# Designing a minibinder against TusD

The surface this binder covers combines helices, strands and loops, with hydrophobic side chains set among charged ones. It belongs to TusD, a component of the TusBCD sulfur relay complex of Gammaproteobacteria. All structures and outcomes here are inferred from structure prediction, and none is measured.

Target sequence: MKFNLLINPIHSWQDSNDHALILVQSMINHGHQINAVFFYGESSQIAAKPDFQISWKKLIQQQTFDLLICRTMIEYHEIKPQLEPEFKIVGMGHLTLAMEQSDRTVELV

Starting binder, 91 residues: MKKIVDRVRIPIFKTEEGSMYFIVERLENGSIPAVEIETSEEMSIEDLEEAAKDFIEEDFVEELGRVKAEDFEIEVRKEGNKYIYKIIKKQ

Folding the sequences together gives this model.
């Protein structure tokens, strides 16, 4: 199956990010495809955190998928991005397209 | 009748004045995006349409290029002490 993963933390975006890395690795190991990972809510802070971005860059080497950060949250929180080339800032309409290109979307809080 | 095969409801903003959600219902072919605003305060329909139109045009036109503000309508309902405004693509 082909999945999107939405990271939209309730408590700690760093914990949610760590759990997302584990989940994506497990999905790859079980023969699933990842279409896109979306960083919503407080996980948009990853845009200014290169150390956290490096872990995702390693996963992309195993299987290519999109790493997409919510533009609305970047603008709202006035985040100054320091992005690795694999990451893109996108609007909410991109989620609509990603869902049409995949089988299932899973939200991780 | 169209079959919904996947659905998300994502909080965009949560404030003391209200909350805004982005909703996508994925179909077998295509999808239905919507913005939902929940608030304890009554809002002018005209102000709501203008704000939602600008928001939709900025995000959807820039990313998708196929969606226009005229393709959406606003539904209003009350649940308990909250007003729920839903900006949803016309069917």
């Amino acid at each position: 199956m082909k999945f999107n993963l939405l990271i939209n933390p309730i408590h700690s975006w760093q914990d949610s990010n760590d759990h997302a890395l584990i989940l994506v690795q497990s999905m790859i190991n079980h023969g699933h495809q990842i279409n896109a990972v979306f960083f919503y809510g407080e996980s948009s802070q990853i845009a200014a955190k290169p150390d956290f971005q490096i872990s995702w860059k390693k996963l992309i080497q195993q299987q290519t998928f999109d790493l997409l950060i919510c533009r609305t949250m970047i603008e709202y929180h006035e985040i100054k991005p320091q992005l690795e080339p694999e990451f893109k800032i996108v609007g909410m309409g991109h989620l609509t397209l990603a869902m049409e290109q995949s089988d299932r979307t899973v939200e991780l809080v | 009748m169209k079959k919904i095969v996947d659905r998300v409801r994502i909080p965009i903003f949560k404030t003391e004045e209200g909350s805004m959600y982005f909703i996508v219902e994925r179909l077998e072919n295509g999808s239905i995006p919507a913005v939902e605003i929940e608030t304890s305060e009554e809002m002018s329909i005209e102000d709501l349409e203008e704000a939602a139109k600008d928001f939709i045009e900025e995000d959807f036109v820039e990313e998708l290029g196929r969606v226009k503000a005229e393709d959406f309508e606003i539904e209003v309902r009350k649940e308990g002490n909250k007003y729920i405004y839903k900006i949803i693509k016309k069917q």

Each variant is built on and compared with the template, the best design so far. Substitutions are always in the binder, and target residues are marked as such.

## Aspartate 6 to valine, phenylalanine 22 to glycine, arginine 66 to tyrosine

Would dropping this variant mean missing a better binder?

Result: No, predicted binding declines sharply. The template's loop residues Asp6 and Arg66 form salt bridges with target Arg104 and Glu100, while Phe22 rests on target Met92 and Leu95. Both charges and the ring are removed together, and no reliable complex emerges.

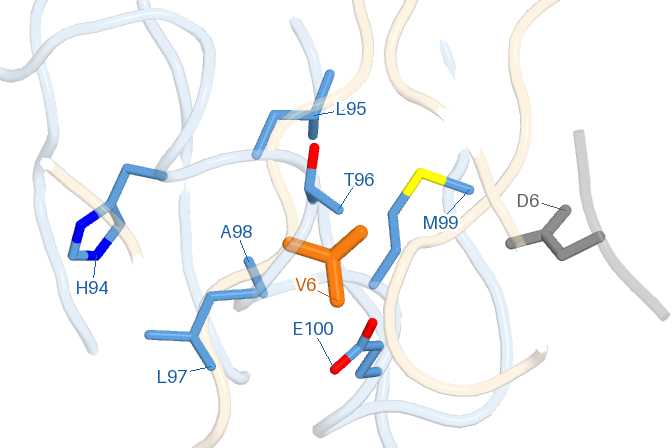
Aspartate 6 to valine, overlaid on the template's pose near target Met99 and Glu100, with the old side chain gray, the new orange and the target blue. Dashes in these pictures mark polar contacts in a single prediction; only those that persist from model to model count as bonds in the text.

## Aspartate 59 to glutamate

Would this substitution disrupt binding?

Result: No, it enhances predicted binding. Asp59, in the binder's first helix, hardly reaches the target. Glutamate, one carbon longer, lies against target Gly91 and Met92 and hydrogen-bonds to the latter's backbone. That reach probably outweighs the loss of binder Glu62's salt bridge to target Arg71. This variant becomes the template.

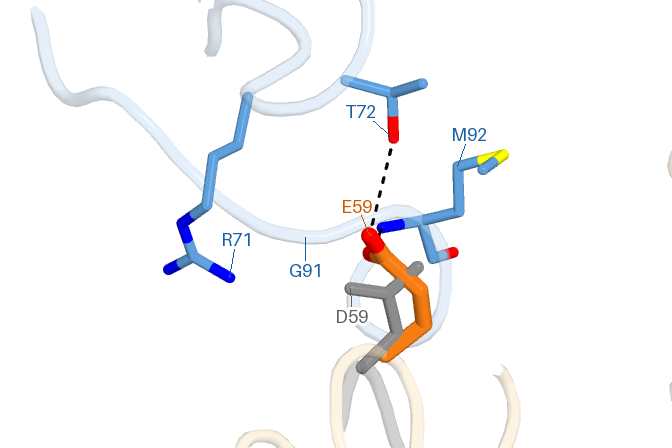
Aspartate 59 to glutamate, with target Arg71, Gly91 and Met92.

## Arginine 9 to phenylalanine, phenylalanine 13 to glutamine, phenylalanine 60 to glutamate

What's the verdict on this trio?

Result: Strongly unfavourable in the prediction, with no dependable pose. Arg9 only grazes the target, but Phe13 covers target Thr72, Met73 and Tyr76, and Phe60 sits on target Gly93. Trading both rings for polar groups may cost hydrophobic contact.

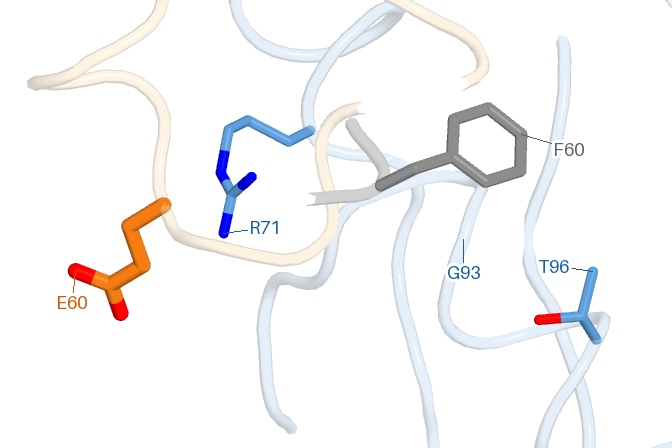
Phenylalanine 60 to glutamate, overlaid on the template's pose near target Gly93 and Thr96.

## Proline 11 to glutamate

Does this variant bind more tightly than the template?

Result: No, it is expected to bind far less tightly. Neither residue makes much contact from this spot in the second strand, yet the binder shifts and Asp6 loses its salt bridge to target Arg104. Proline's rigid ring may help shape the strand.

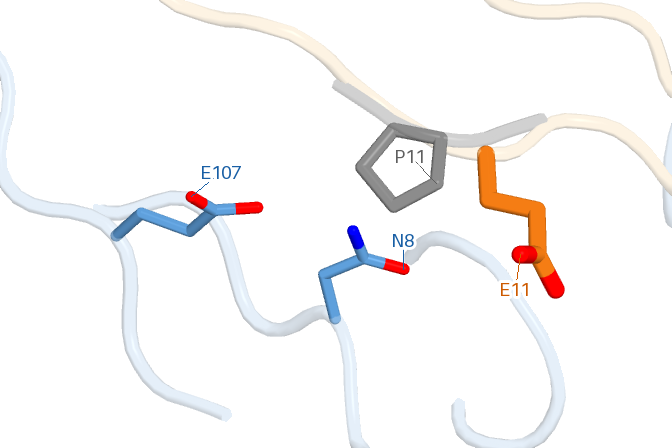
Proline 11 to glutamate, with target Asn8 and Glu107.

## Isoleucine 10 to tyrosine

Is this variant a weaker or stronger partner?

Result: Much weaker, the prediction suggests. Ile10, also in the second strand, contacts target Leu6 and Tyr40. Tyrosine keeps Tyr40, reaches target Asn8 and hydrogen-bonds to the target's Gly41 backbone, but leaves Leu6. Binder Phe13 also loses target Tyr76, so the ring may be too bulky to seat the strand well.

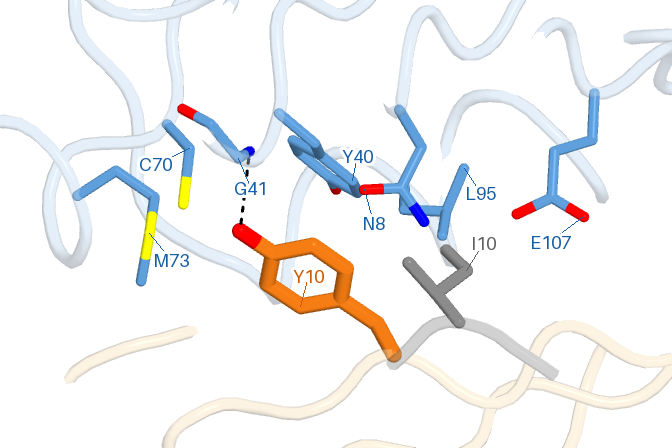
Isoleucine 10 to tyrosine, with target Asn8, Tyr40 and Gly41.

## Valine 5 to alanine, isoleucine 12 to valine, phenylalanine 22 to alanine

Should I worry that these substitutions might wreck binding?

Result: Yes, binding is predicted to worsen greatly, leaving no credible pose. Val5 contributes little contact, but strand residues Ile12 and Phe22 both press on target Met92. Shrinking them together plausibly uncovers that methionine.

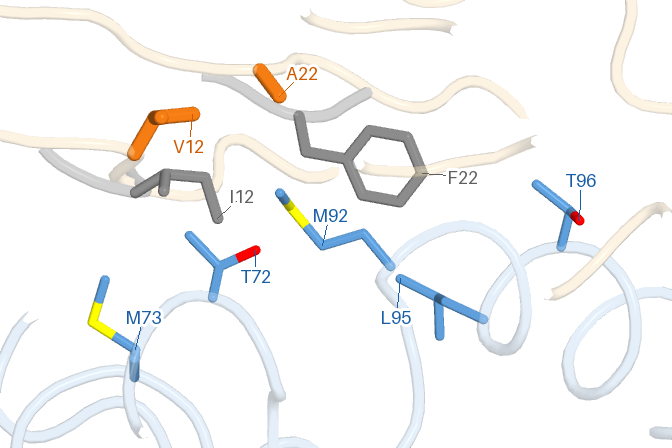
Isoleucine 12 to valine and phenylalanine 22 to alanine, overlaid on the template's pose near target Met92 and Leu95.

## Arginine 26 to glycine, serine 31 to glutamine, glutamate 59 to leucine

Would skipping this variant mean overlooking a better binder?

Result: No, modelled binding falls steeply and the pose is uncertain. In the template, loop residue Arg26 hydrogen-bonds to the backbone of target Met99 and Glu100, Ser31 to target Glu100, and Glu59 to the backbone of target Met92. Glycine and leucine side chains cannot form such bonds, though the blame cannot be divided.

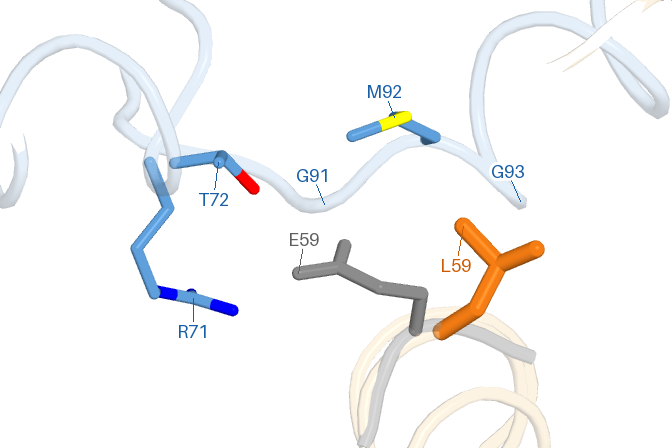
Glutamate 59 to leucine, with target Arg71, Gly91 and Met92.

## Isoleucine 10 to leucine, phenylalanine 60 to leucine, leucine 64 to alanine

Would these substitutions disrupt binding?

Result: No, they greatly enhance predicted binding. Leu10 keeps target Leu6 and Tyr40 and adds Asn8. In the helix, position 60 moves from target Gly93 to Thr96, while Ala64 gives up Gly93 but keeps target Leu97.

The binder shifts. Asp6 loses its salt bridge, but Met1 now pairs backbones with target Val109 and Lys2 lies against target Leu23. Smaller helix side chains and a reshaped position 10 may together let this N-terminal strand dock. All three substitutions enter the template.

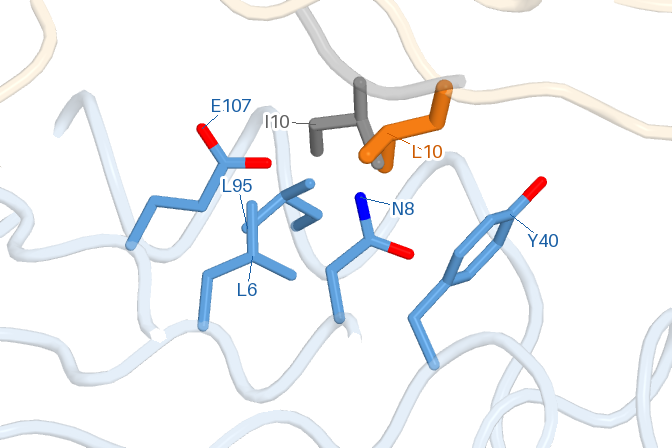
Isoleucine 10 to leucine, with target Leu6, Asn8 and Tyr40.

## Aspartate 6 to glutamate, proline 33 to alanine, arginine 66 to phenylalanine

How does this combination fare?

Result: Unfavourably, with weaker predicted binding. Glu6 reaches target Arg104 and Thr105, where Asp6 made little contact. Ala33 gives up the loop proline's hold on target Thr96, Met99 and Glu100. Phe66 trades a salt bridge for packing on target Thr96, Leu97 and Glu100. The N-terminal contacts with target Val109 and Leu23 vanish, perhaps outweighing the gains.

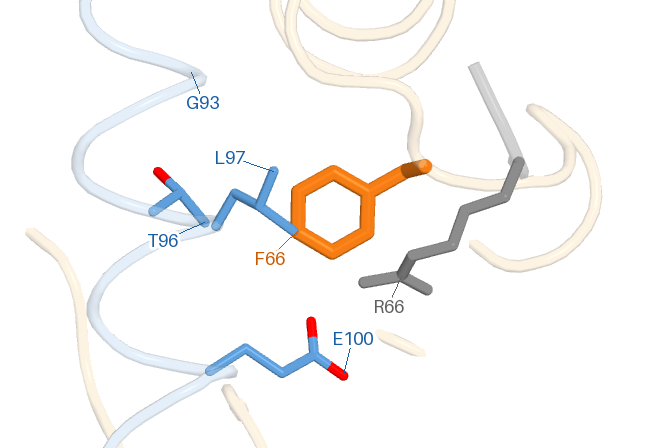
Arginine 66 to phenylalanine, with target Thr96, Leu97 and Glu100.

## Aspartate 6 to glutamate

Does this substitution alone give tighter binding than the template?

Result: No, computed binding is far weaker. Asp6 merely brushes target Met99, whereas Glu6 contacts target Met99, Arg104 and Thr105. Binder Met1 and Lys2 again lose target Val109 and Leu23, suggesting that a closer grip here competes with the N-terminal strand. The previous variant's other two substitutions apparently softened this loss.

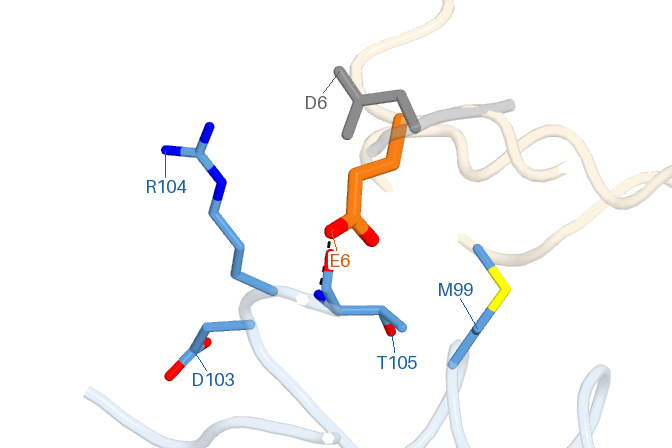
Aspartate 6 to glutamate, with target Met99, Arg104 and Thr105.

## Phenylalanine 13 to isoleucine, arginine 26 to glutamate, glutamate 59 to lysine

Do these make a weaker or stronger partner?

Result: A far weaker one, by prediction, with no trustworthy pose. Phe13's ring on target Tyr76 is removed, and two charges are reversed. Glutamate cannot donate Arg26's hydrogen bonds to the target backbone, and lysine could repel target Arg71, with which Glu59 now forms a salt bridge.

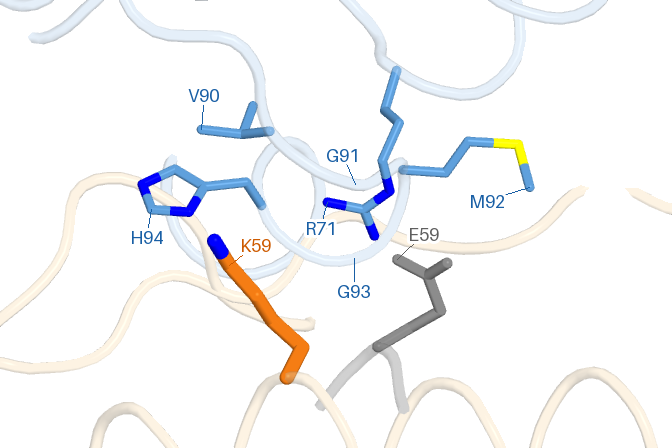
Glutamate 59 to lysine, overlaid on the template's pose near target Arg71, Met92 and Gly93.

## Glutamate 59 to leucine

Is there reason to fear for binding with this substitution?

Result: Yes, predicted binding worsens markedly. Glu59 pairs with target Arg71 and hydrogen-bonds to the backbone of target Met92 and Gly93. Leucine does neither and only skims Gly93. Since aspartate also trails glutamate, this site seems to need both charge and reach.

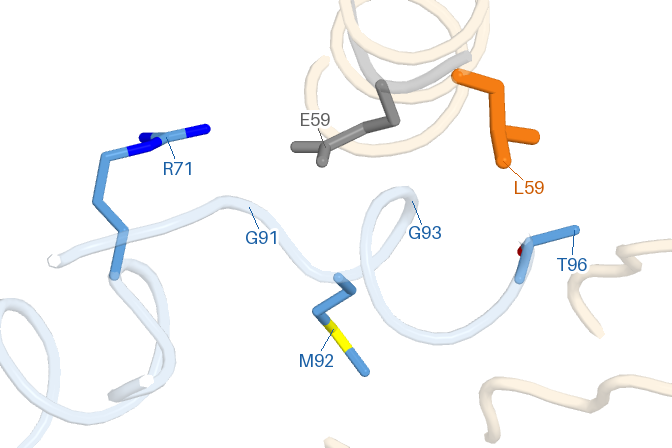
Glutamate 59 to leucine, with target Arg71, Met92 and Gly93.

## Leucine 10 to glutamine, serine 31 to aspartate, leucine 60 to lysine

Would discarding this variant cost us a better binder?

Result: No, expected binding drops heavily, and no convincing complex forms. Polar side chains replace the leucines resting on target Leu6, Tyr40 and Thr96. Asp31 also puts a like charge near target Glu100, which Ser31 scarcely touches. Any of these could contribute.

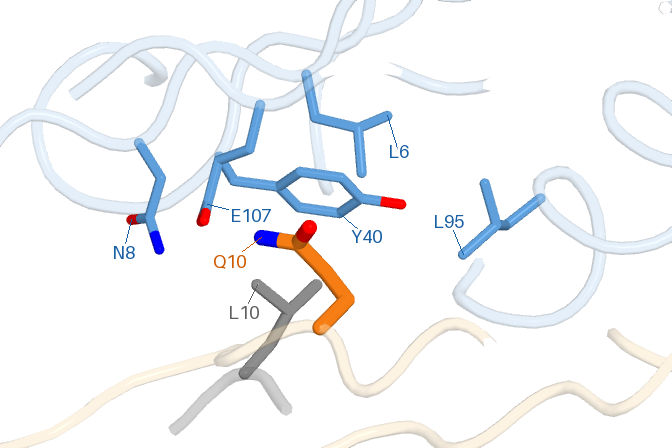
Leucine 10 to glutamine, with target Leu6, Asn8 and Tyr40.

## Proline 33 to leucine

Would this substitution disturb binding?

Result: Yes, severely, in the prediction. Pro33 nestles against target Thr96, Met99 and Glu100, while leucine keeps only Thr96. The binder shifts and loses N-terminal contacts. Proline's compact ring probably fits this helix surface better and steadies the loop.

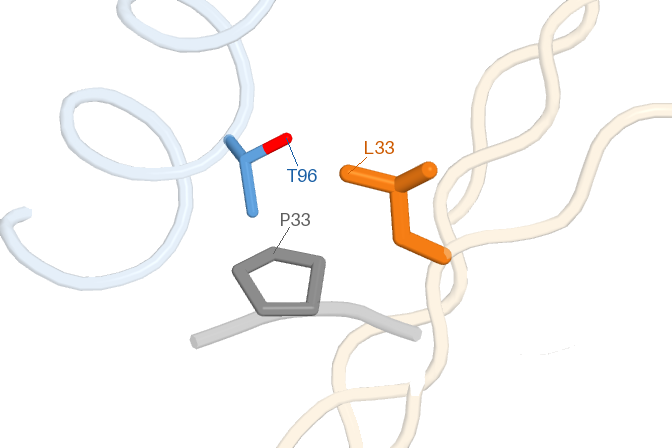
Proline 33 to leucine beside target Thr96, with the old binder overlaid on the new pose.

## Lysine 2 to proline, phenylalanine 13 to leucine, valine 24 to isoleucine

What's the verdict on these three?

Result: Very unfavourable for predicted binding. Leu13 still meets target Tyr76, and Ile24 adds target Leu95 to valine's Thr96 and Met99. Pro2, however, loses lysine's packing on target Leu23, Val106 and Leu108, and backbone bonds to target Glu107 and Val109 disappear. Proline suits strand pairing poorly, making it the likeliest cause, though it is not tested alone.

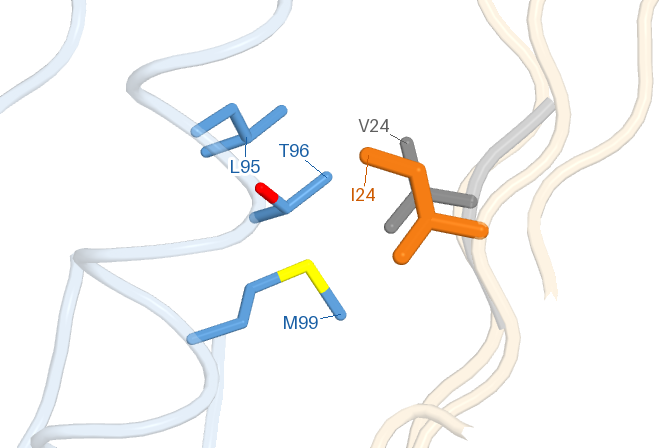
Valine 24 to isoleucine, with target Leu95, Thr96 and Met99.

## Valine 8 to alanine, arginine 26 to glycine, isoleucine 32 to valine

Does this variant hold the target more tightly than the template?

Result: No, far less tightly as modelled, without a reliable pose. Val8 touches target Leu6, Ile32 touches target Glu100, and Arg26 hydrogen-bonds to the backbone of target Met99 and Ser102. Shortening all three probably strips away too much contact.

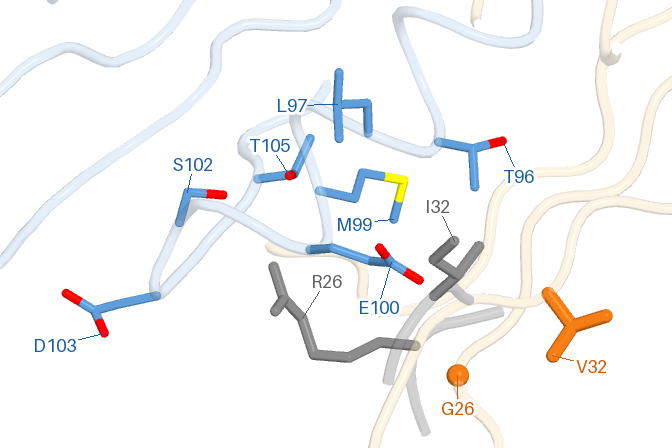
Arginine 26 to glycine and isoleucine 32 to valine, with target Met99, Glu100 and Ser102.

## Leucine 10 to isoleucine

Is the partnership weaker or stronger with this substitution?

Result: Much weaker, the prediction indicates. Isoleucine keeps target Leu6 and Tyr40 but loses Asn8. The binder shifts, regaining Asp6's salt bridge and losing N-terminal contacts. This reversal isolates Leu10 as important to the template. Tyrosine also reaches Asn8 yet fares poorly, so leucine's shape probably matters more than that one contact.

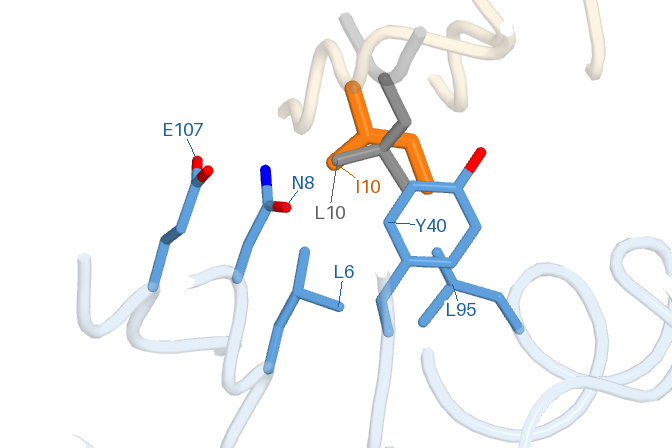
Leucine 10 to isoleucine, with target Leu6, Asn8 and Tyr40.

## Leucine 10 to valine, phenylalanine 22 to valine, proline 33 to asparagine

Should I be concerned about binding with this trio?

Result: Yes, it is predicted to suffer badly. Val10 loses target Asn8, Val22 loses target Met92, and Asn33 keeps none of proline's steady contacts. The binder shifts and again loses N-terminal contacts, plausibly through several poorer fits at once.

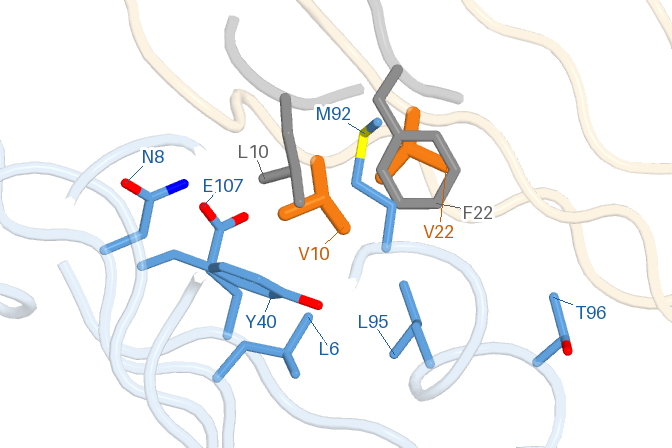
Leucine 10 to valine and phenylalanine 22 to valine, with target Leu6, Asn8, Tyr40 and Met92.

## What this target wants from a binder

The best design carries isoleucine 10 to leucine, aspartate 59 to glutamate, phenylalanine 60 to leucine and leucine 64 to alanine. Its interface is confidently modelled, and its predicted binding far exceeds the starting design's.

Final sequence: MKKIVDRVRLPIFKTEEGSMYFIVERLENGSIPAVEIETSEEMSIEDLEEAAKDFIEEELVEEAGRVKAEDFEIEVRKEGNKYIYKIIKKQ

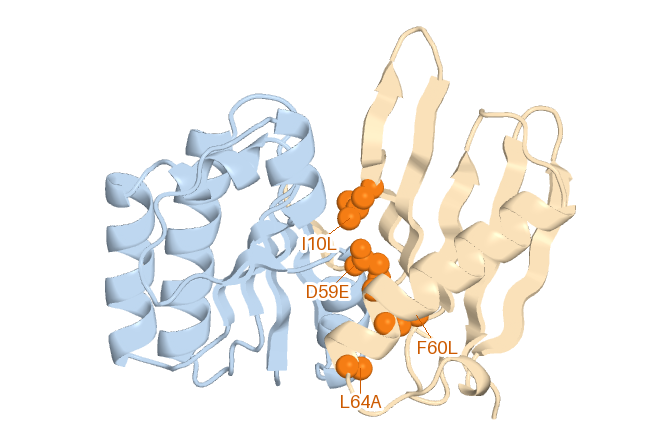
The final complex, with the target pale blue, the binder pale orange and the side chains that differ from the start as orange spheres.

The predictions favor a binder whose first five residues pair backbones with target Thr105, Glu107 and Val109. Single substitutions support leucine at binder position 10 against target Leu6, Asn8 and Tyr40, proline at 11 and 33, and glutamate at 59 beside target Arg71.

Other preferences rest on contacts and combined substitutions. These point to hydrophobic side chains at binder positions 12 and 22 over target Met92, at 13 against target Tyr76, and at 24 and 60 against target Thr96. They also suggest a small residue at 64 and arginine at 26 to bond with the target backbone.

The predictions disfavor isoleucine or tyrosine at 10, a shorter or hydrophobic side chain at 59, glutamate at 6 and, less certainly, proline at 2. Above all, they argue against gaining local contacts at the expense of the N-terminal strand.